Researcher: The target is a bacterial response regulator with CheY-like receiver, AAA-type ATPase and DNA-binding domains; the sequence shown may be only one of those domains.
Target sequence: MTNDGESSSRIKLLLVDDEEAYVRILAKRLTRRNFEVTTAFSGVAGIQAARKEDFDVAVLDLKMEDVDGIEVLKVFKRMAPDMEVIMLTGHGSEQAAREGIQFGAFDYLTKPCELEDLIMKINEASGKHRQSSE
Starting nanobody sequence: QVQLVETGGGLVQAGGSLRLSCAASGNIDSINVMGWFRQAPGKQRELVAAIFSIGIALYADSVKGRFTISRDNTKGSVYLQMNSLKPEDTAVYYCAAIEEDSPSLTFGYWGRGTQVTVSS

Co-folded model of the target and the binder:
């Protein structure tokens, strides 16, 4: 039925990155900033998470051991086209990040990135996502 | 509860082909993802290919264009067609699965593995 009108407008994030220690720390920092965070530590796990639940924004590492992050991005855009994707890319991978933009990613950031830069991108992506859903 | 049994491994010369099969039994309607992993001596187990119940397939970069994963949801079977085999493909190949409602989002069912040996 109707919810109780509480702040259900928290941005729902999916973090996909196989560097588990990094992801856990980042998830805690983002949770303290009032984001609702789900973590996935592989490309397959990321797709499974997005299949089970709707997210506003995914933050996707391009370089993972199981599958290429660009392939994960393509799957996200097919199965959840309204979910915006921000890519995290390693040093010197600017060309791969530009290809991700061609495949529909919202934007990218180079690792390591400052938390405030990532939050700014997430908020921008979330604003686009919510307008597109109308 | 799901059991996975692999077949189809063997010895093949470089450039050859093999087809691996994995039969699932038990509560197969609950399986969302099926896949193949491989482990060469002295190396960590790595994903080769995965396929979701909705037909989406993912491949490791090292096998793209040479391997094809397919799935029969009604039988609970998954297959790996391996073409243009290289000595580097030599490994024990494991079938694995993720349940639809798995909270861990990780492969929780594993077969015993089947040996693939590619000779030069």
């Amino acid at each position: 039925m109707t919810n109780d009108g509480e702040s259900s407008s928290r941005i729902k994030l999916l973090l996909v990155d196989d560097e588990e220690a990094y992801v856990r720390i980042l998830a805690k920092r983002l949770t303290r900033r009032n984001f609702e965070v789900t973590t996935a530590f592989s490309g397959v796990a990321g797709i499974q998470a997005a299949r089970k639940e709707d997210f506003d924004v995914a933050v996707l590492d391009l370089k993972m051991e199981d599958v290429d992050g660009i392939e994960v991005l393509k799957v996200f855009k097919r199965m959840a086209p309204d979910m915006e994707v921000i890519m995290l890319t390693g040093h010197g991978s600017e060309q791969a990040a530009r290809e991700g933009i061609q495949f529909g990613a919202f934007d990218y950031l180079t690792k390591p990135c400052e938390l405030e830069d990532l939050i700014m991108k997430i908020n921008e992506a979330s604003g686009k996502h919510r307008q597109s859903s109308e | 509860q799901v059991q996975l049994v692999e077949t189809g491994g063997g010895l093949v010369q470089a450039g050859g082909s093999l087809r691996l099969s994995c039969a699932a039994s038990g509560n197969i309607d609950s399986i969302n993802v099926m896949g193949w992993f491989r482990q060469a001596p002295g190396k960590q187990r790595e994903l080769v290919a995965a396929i979701f119940s909705i037909g989406i397939a993912l491949y490791a970069d090292s096998v793209k264009g040479r391997f094809t994963i397919s799935r029969d949801n009604t039988k609970g079977s998954v297959y790996l067609q391996m073409n243009s085999l290289k000595p580097e493909d030599t490994a024990v190949y494991y079938c694995a699965a993720i349940e639809e409602d798995s909270p861990s989002l990780t492969f929780g069912y594993w077969g015993r593995g089947t040996q693939v040996t590619v000779s030069s």
Nobody has made or tested any binder discussed here; structures and binding effects alike are computed predictions.

Researcher: What is the expected affinity change for the V33I variant?

Modeller: A large decrease is predicted. Val33 sits in CDR1 and only grazes the target's Val44 and Gln48. With Ile33, the model no longer settles on a trustworthy placement of the nanobody. Isoleucine is just slightly bigger, so a likely reason is that this spot has little room to spare. The starting design remains the parent sequence.

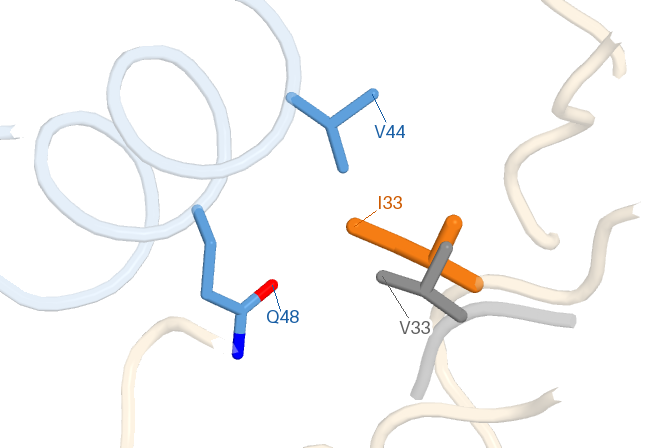
Close-up of V33I, with the old side chain in gray, the new one in orange, and the target's Val44 and Gln48 in blue. The close-ups each come from a single predicted structure, whose polar contacts are dashed; only those that persist from model to model count as bonds in the text.

Researcher: I'm planning to introduce L58V, in CDR2. What happens to binding?

Modeller: Binding is predicted to increase. Leu58 rests against the target's Ile47 and Val67; the shorter Val58 keeps Val67 and gives up Ile47. The contact list alone doesn't explain a gain, since it gets shorter. Perhaps the smaller side chain simply fits better while staying greasy. L58V is carried forward, so the parent sequence now has Val58.

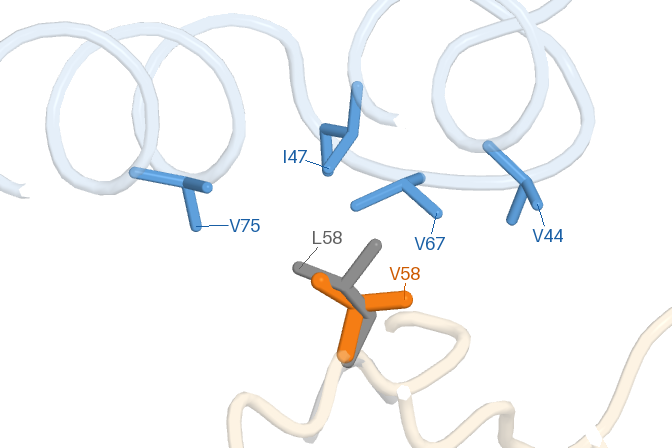
Close-up of L58V, with the target's Val44, Ile47, Val67 and Val75.

Researcher: Does N32D cost us anything in binding to the target?

Modeller: Yes, some binding is predicted to be lost. Asn32, in CDR1, hydrogen-bonds to the target's Gln48 and Arg51 and lies against both. Asp32 keeps the hydrogen bond to Gln48 and forms a salt bridge with Arg51, which sounds like an improvement. But the binder's Glu100, in CDR3, already has a salt bridge with Arg51, so a second acid may add more repulsion than attraction. Asn32 stays in the parent sequence.

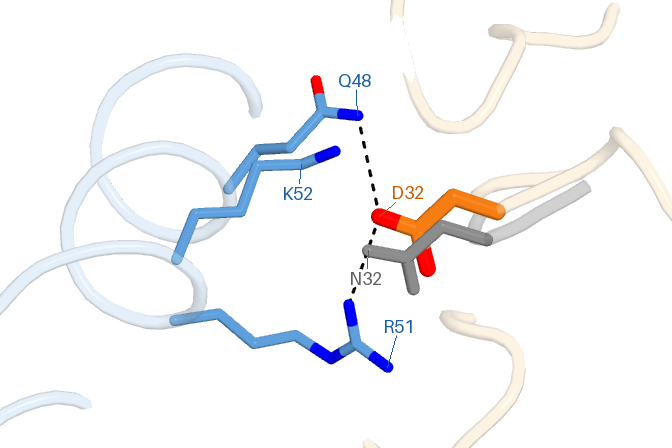
Close-up of N32D, with the target's Gln48, Arg51 and Lys52.

Researcher: Is the V58R variant a poorer binder of the target than the parent sequence?

Modeller: Yes, a much poorer binder, according to the model. Val58 lies against the target's Val67, a small greasy contact. With Arg58 there is no reliable placement left to read contacts from. A long, charged side chain is probably a bad match for a spot that a small hydrophobic one fills. Val58 stays.

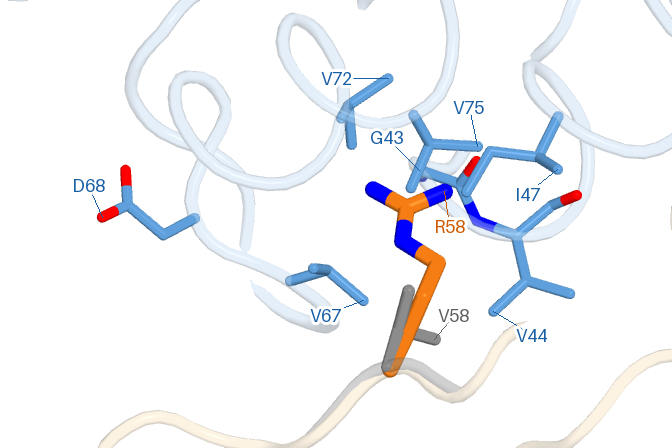
Close-up of V58R, laid onto the earlier design's pose, with the target's Gly43, Val44, Ile47, Val67, Asp68, Val72 and Val75.

Researcher: What is the expected affinity change for the I56L variant?

Modeller: A large decrease is predicted. Ile56, in CDR2, nestles against the target's Val75 and Met79. Leu56 is equally greasy and the same size, yet the predicted binding arrangement becomes unreliable. Hydrophobicity can't be the difference, so the inference is that the shape of the side chain matters here. Ile56 stays.

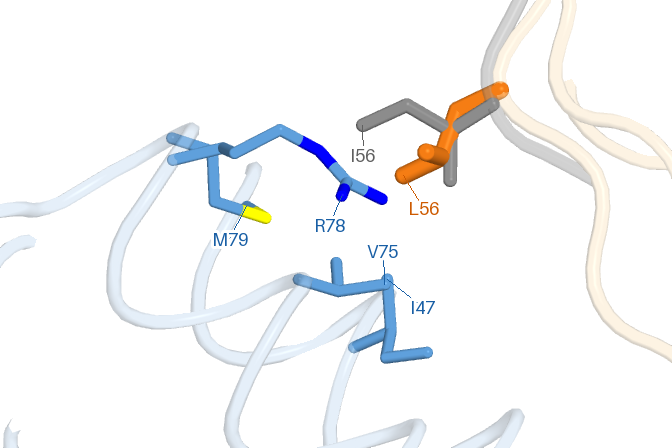
Close-up of I56L, with the target's Ile47, Val75, Arg78 and Met79.

Researcher: I'm planning to introduce S53V/V58L/S104T: two CDR2 edits and one in CDR3. What happens to binding?

Modeller: Binding is predicted to decrease. Ser53 hydrogen-bonds to the target's Arg51, while Val53 can only brush against it. Leu58 regains Ile47 alongside Val67, but Ile56 loses Met79. Residue 104 has no steady target contact either way, and Glu99 gains a backbone hydrogen bond to Gln48. V58L undoes the earlier L58V gain, so it plausibly accounts for part of the loss; the shares of S53V and S104T can't be separated. The parent sequence is unchanged.

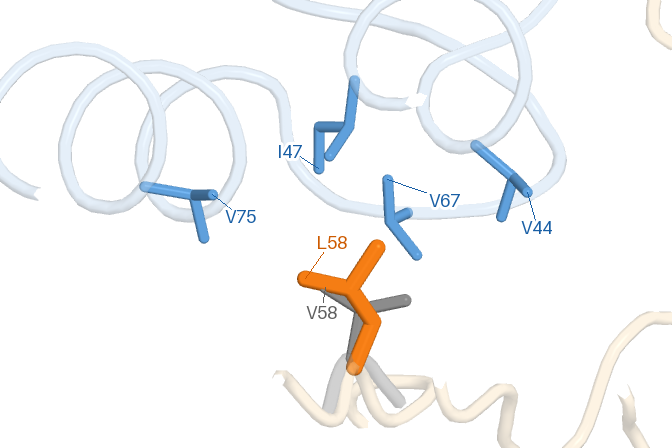
Close-up of V58L from the S53V/V58L/S104T variant, with the target's Val44, Ile47, Val67 and Val75.

Researcher: Does N32W cost us anything in binding to the target?

Modeller: Yes, a large predicted loss. Asn32 is a compact polar residue that hydrogen-bonds to the target's Gln48 and Arg51. Trp32 leaves the model without a dependable binding arrangement. Its bulk is the likeliest problem, along with the loss of asparagine's polar group beside two polar target residues. Asn32 stays.

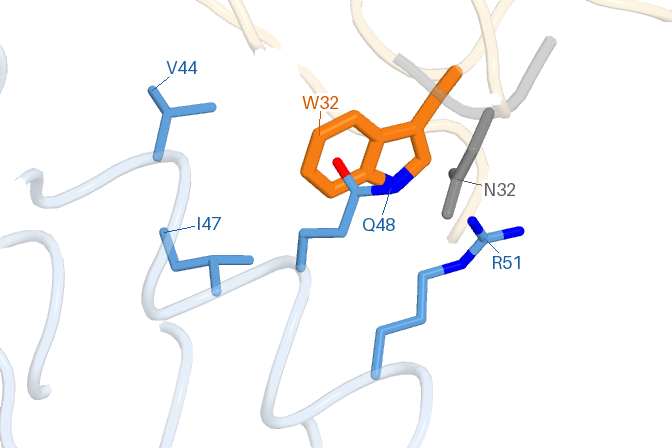
Close-up of N32W, with the target's Val44, Ile47, Gln48 and Arg51.

Researcher: Is the F52L/S102T/L105Q variant a poorer binder of the target than the parent sequence?

Modeller: Yes, a far poorer one by prediction. In the parent sequence, Phe52 in CDR2 covers the target's Ile47 and Gln48. In CDR3, Ser102 makes a backbone hydrogen bond to Lys52, and Leu105 sits on Ala45, Gln48 and Ala49. With all three edits, none of these contacts can be placed with confidence. Losing the aromatic ring at 52 could matter, but the three effects are entangled. None is kept.

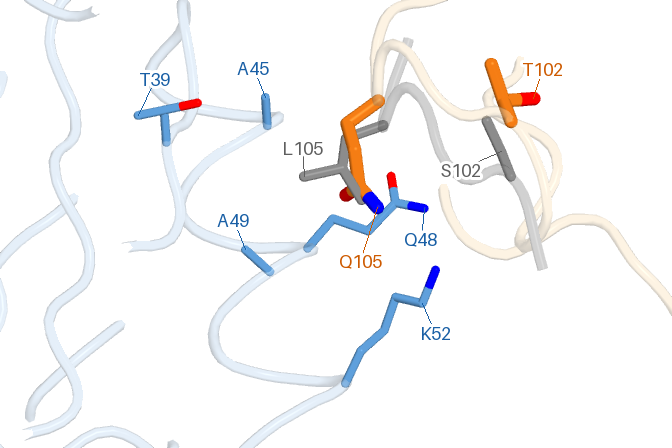
Close-up of L105Q and S102T from the F52L/S102T/L105Q variant, with the target's Thr39, Ala45, Gln48, Ala49 and Lys52.

Researcher: What is the expected affinity change for the I98M/E100Y/L105N variant, all in CDR3?

Modeller: An increase is predicted. Ile98 merely skims the target's Val44 and Gln48, whereas Met98 rests on Gln48. Glu100 gives up its salt bridge with Arg51 and its backbone hydrogen bond to Lys52; Tyr100 makes a backbone hydrogen bond to Gln48 instead. Asn105 keeps Ala45 and Gln48, loses Ala49 and gains a hydrogen bond to Lys52. Asn32 no longer lies against Gln48. The new polar contact at 105 may help, but the gain belongs to the trio. All three edits join the parent sequence.

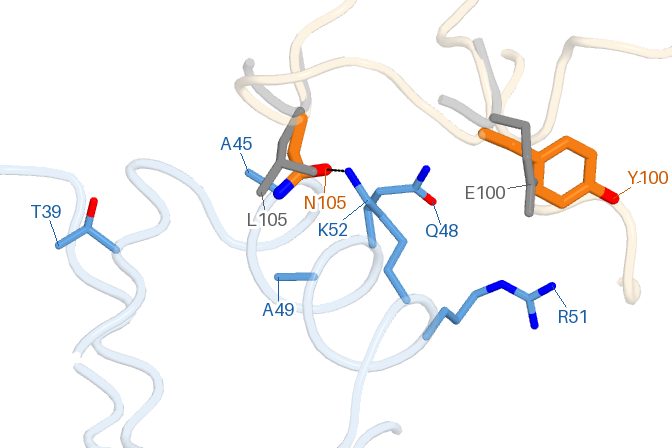
Close-up of L105N and E100Y from the I98M/E100Y/L105N variant, with the target's Thr39, Ala45, Gln48, Ala49, Arg51 and Lys52.

Researcher: I'm planning to introduce V33N/V58Y/E99Y, one edit in each CDR. What happens to binding?

Modeller: Binding is predicted to decrease sharply. Val33 grazes the target's Val44 and Gln48, Val58 lies against Val67, and Glu99 offers a backbone hydrogen bond to Gln48. With the edits, the model finds no convincing placement. A large tyrosine at 58 and a polar asparagine at 33 both depart from small, greasy valines, though the blame can't be divided. The parent sequence is unchanged.

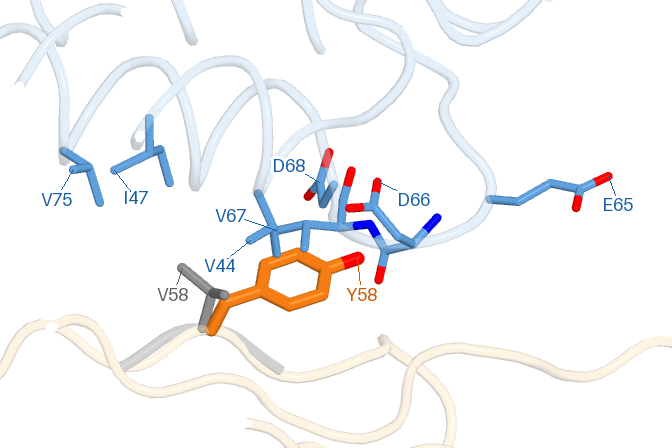
Close-up of V58Y from the V33N/V58Y/E99Y variant, laid onto the earlier design's pose, with the target's Val44, Ile47, Glu65, Asp66, Val67, Asp68 and Val75.

Researcher: Does E99L, in CDR3, cost us anything in binding to the target?

Modeller: No cost is predicted; binding holds about level. Both Glu99 and Leu99 make the same hydrogen bond to the target's Gln48, and it comes from the backbone. That probably explains why swapping an acidic side chain for a greasy one changes so little. With no gain to bank, the parent sequence keeps Glu99.

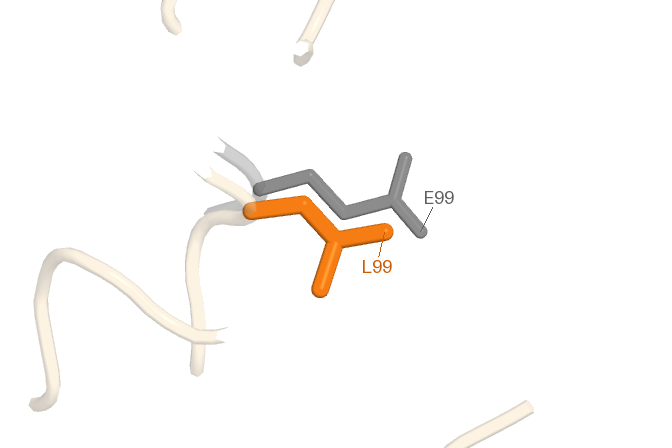
Close-up of E99L, where no target residue is close enough to be drawn.

Researcher: Is the V58T/Y59R/N105G variant a poorer binder of the target than the parent sequence?

Modeller: Yes, much poorer by prediction. Val58 rests on the target's Val67, neighbouring Tyr59 just reaches Asp66 and Val67, and Asn105 touches Ala45 and Gln48 while hydrogen-bonding to Lys52. The edited version has no dependable placement. Glycine has no side chain to replace asparagine's contacts, which may contribute, but this variant can't assign shares. All three edits are dropped.

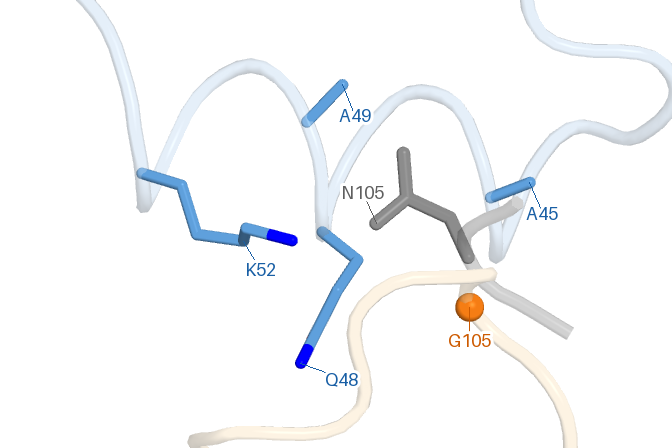
Close-up of N105G from the V58T/Y59R/N105G variant, with the target's Ala45, Gln48, Ala49 and Lys52.

Researcher: What is the expected affinity change for Y59R alone?

Modeller: A decrease is predicted, though not a collapse. Arg59 makes the same marginal contacts with the target's Asp66 and Val67 as Tyr59 does, so the contacts don't explain the loss. Having a positive charge near an acidic residue is evidently not enough to help in the model. Tyr59 stays.

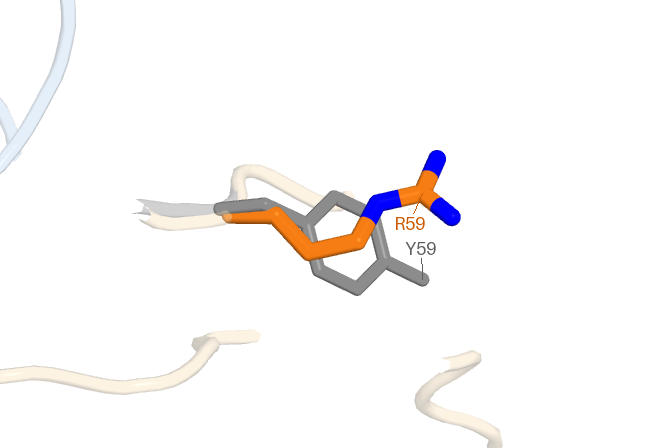
Close-up of Y59R, where no target residue is close enough to be drawn.

Researcher: I'm planning to introduce N32D again, now that residue 100 is tyrosine. What happens to binding?

Modeller: This time, binding is predicted to increase. Asp32 keeps the hydrogen bond to the target's Gln48 and adds a salt bridge with Arg51. Phe52 also gains Val44, while Tyr100 shifts its backbone hydrogen bond from Gln48 to Lys52 and lies against Lys52. With Glu100 gone, Asp32 is probably supplying a charge partner that Arg51 lacked, instead of crowding in a second acid. N32D is carried forward.

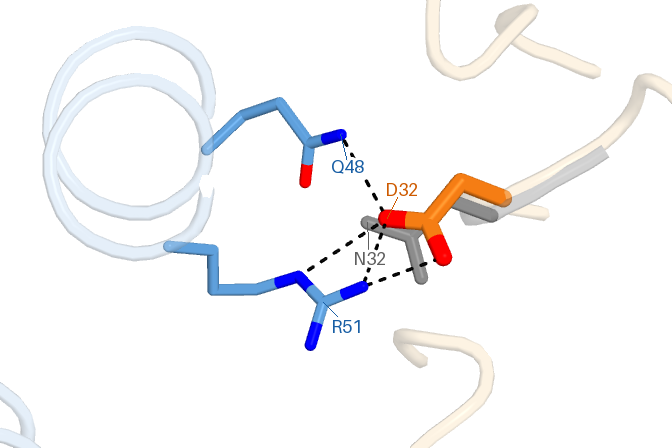
Close-up of N32D in the Tyr100 background, with the target's Gln48 and Arg51.

Researcher: Does I54Y, in CDR2, cost us anything in binding to the target?

Modeller: Yes, a large loss is predicted. Ile54 and Tyr54 both rest against the target's Arg51, so the direct contact survives. The damage appears around it: Phe52 loses Val44, Ile56 loses Met79, and Lys64 no longer lies against Glu71. The larger tyrosine may be pushing the neighbouring contacts out of place. Ile54 stays.

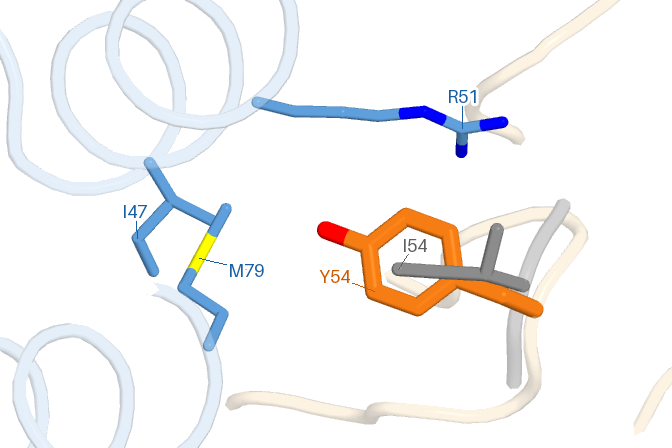
Close-up of I54Y, with the target's Ile47, Arg51 and Met79.

Researcher: Is the D32H variant a poorer binder of the target than the parent sequence?

Modeller: Yes, a far poorer binder in the predictions. His32 hydrogen-bonds to the target's Gln48 and Arg51 and lies against both, but the salt bridge with Arg51 is gone, and Phe52 loses Val44. Histidine lacks the negative charge that suits Arg51, which is the likeliest reason. Asp32 stays.

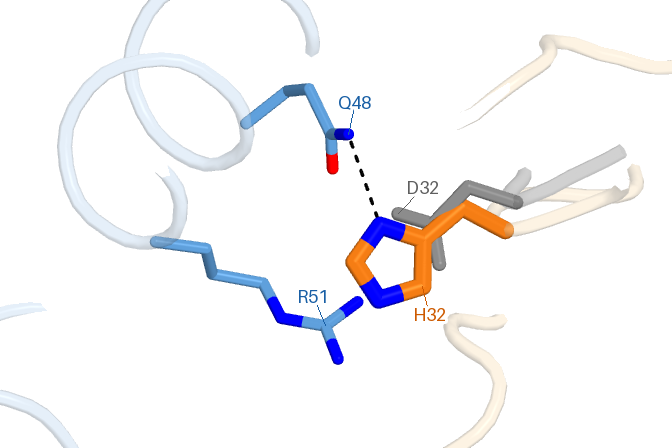
Close-up of D32H, with the target's Gln48 and Arg51.

Researcher: Which design is the overall best, then?

Modeller: The parent sequence as it now stands: the starting nanobody plus N32D, L58V, I98M, E100Y and L105N. It is predicted to bind far better than the start, with a confidently modelled interface.
Final nanobody sequence: QVQLVETGGGLVQAGGSLRLSCAASGNIDSIDVMGWFRQAPGKQRELVAAIFSIGIAVYADSVKGRFTISRDNTKGSVYLQMNSLKPEDTAVYYCAAMEYDSPSNTFGYWGRGTQVTVSS

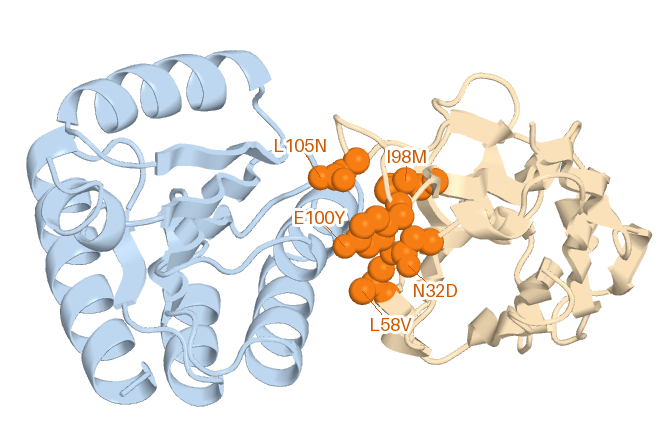
The whole final complex, with the target in pale blue, the binder in pale orange, and the side chains that differ from the start as orange spheres.

Researcher: What does this target want from a binder?

Modeller: The predictions favor a close-fitting greasy patch in CDR2, with charge and polarity placed beside it. At 58, a small hydrophobic valine beats leucine, and arginine fails badly; tyrosine and threonine appear only in losing combinations. Ile56, against Val75 and Met79, doesn't tolerate even leucine. Ile54 shouldn't become tyrosine, and Phe52 is best left alone, though its only edit came in a group. Val33 should stay small: isoleucine alone is predicted to be very costly.

The target's Arg51 favors one acidic partner. Asp32 helps once Glu100 is gone, but not alongside it, and tryptophan or histidine at 32 is strongly disfavored. In CDR3, Met98, Tyr100 and Asn105 are favored as a set, with no proof of what each adds. Residue 99 accepts leucine, consistent with its contact coming from the backbone. Tyr59 is preferred to arginine, for reasons the contacts don't show.

Lys64 pairs with the target's Glu71 and is worth keeping. Asp61 sits near the target's Asp68, a like-charge pairing that no variant here explores.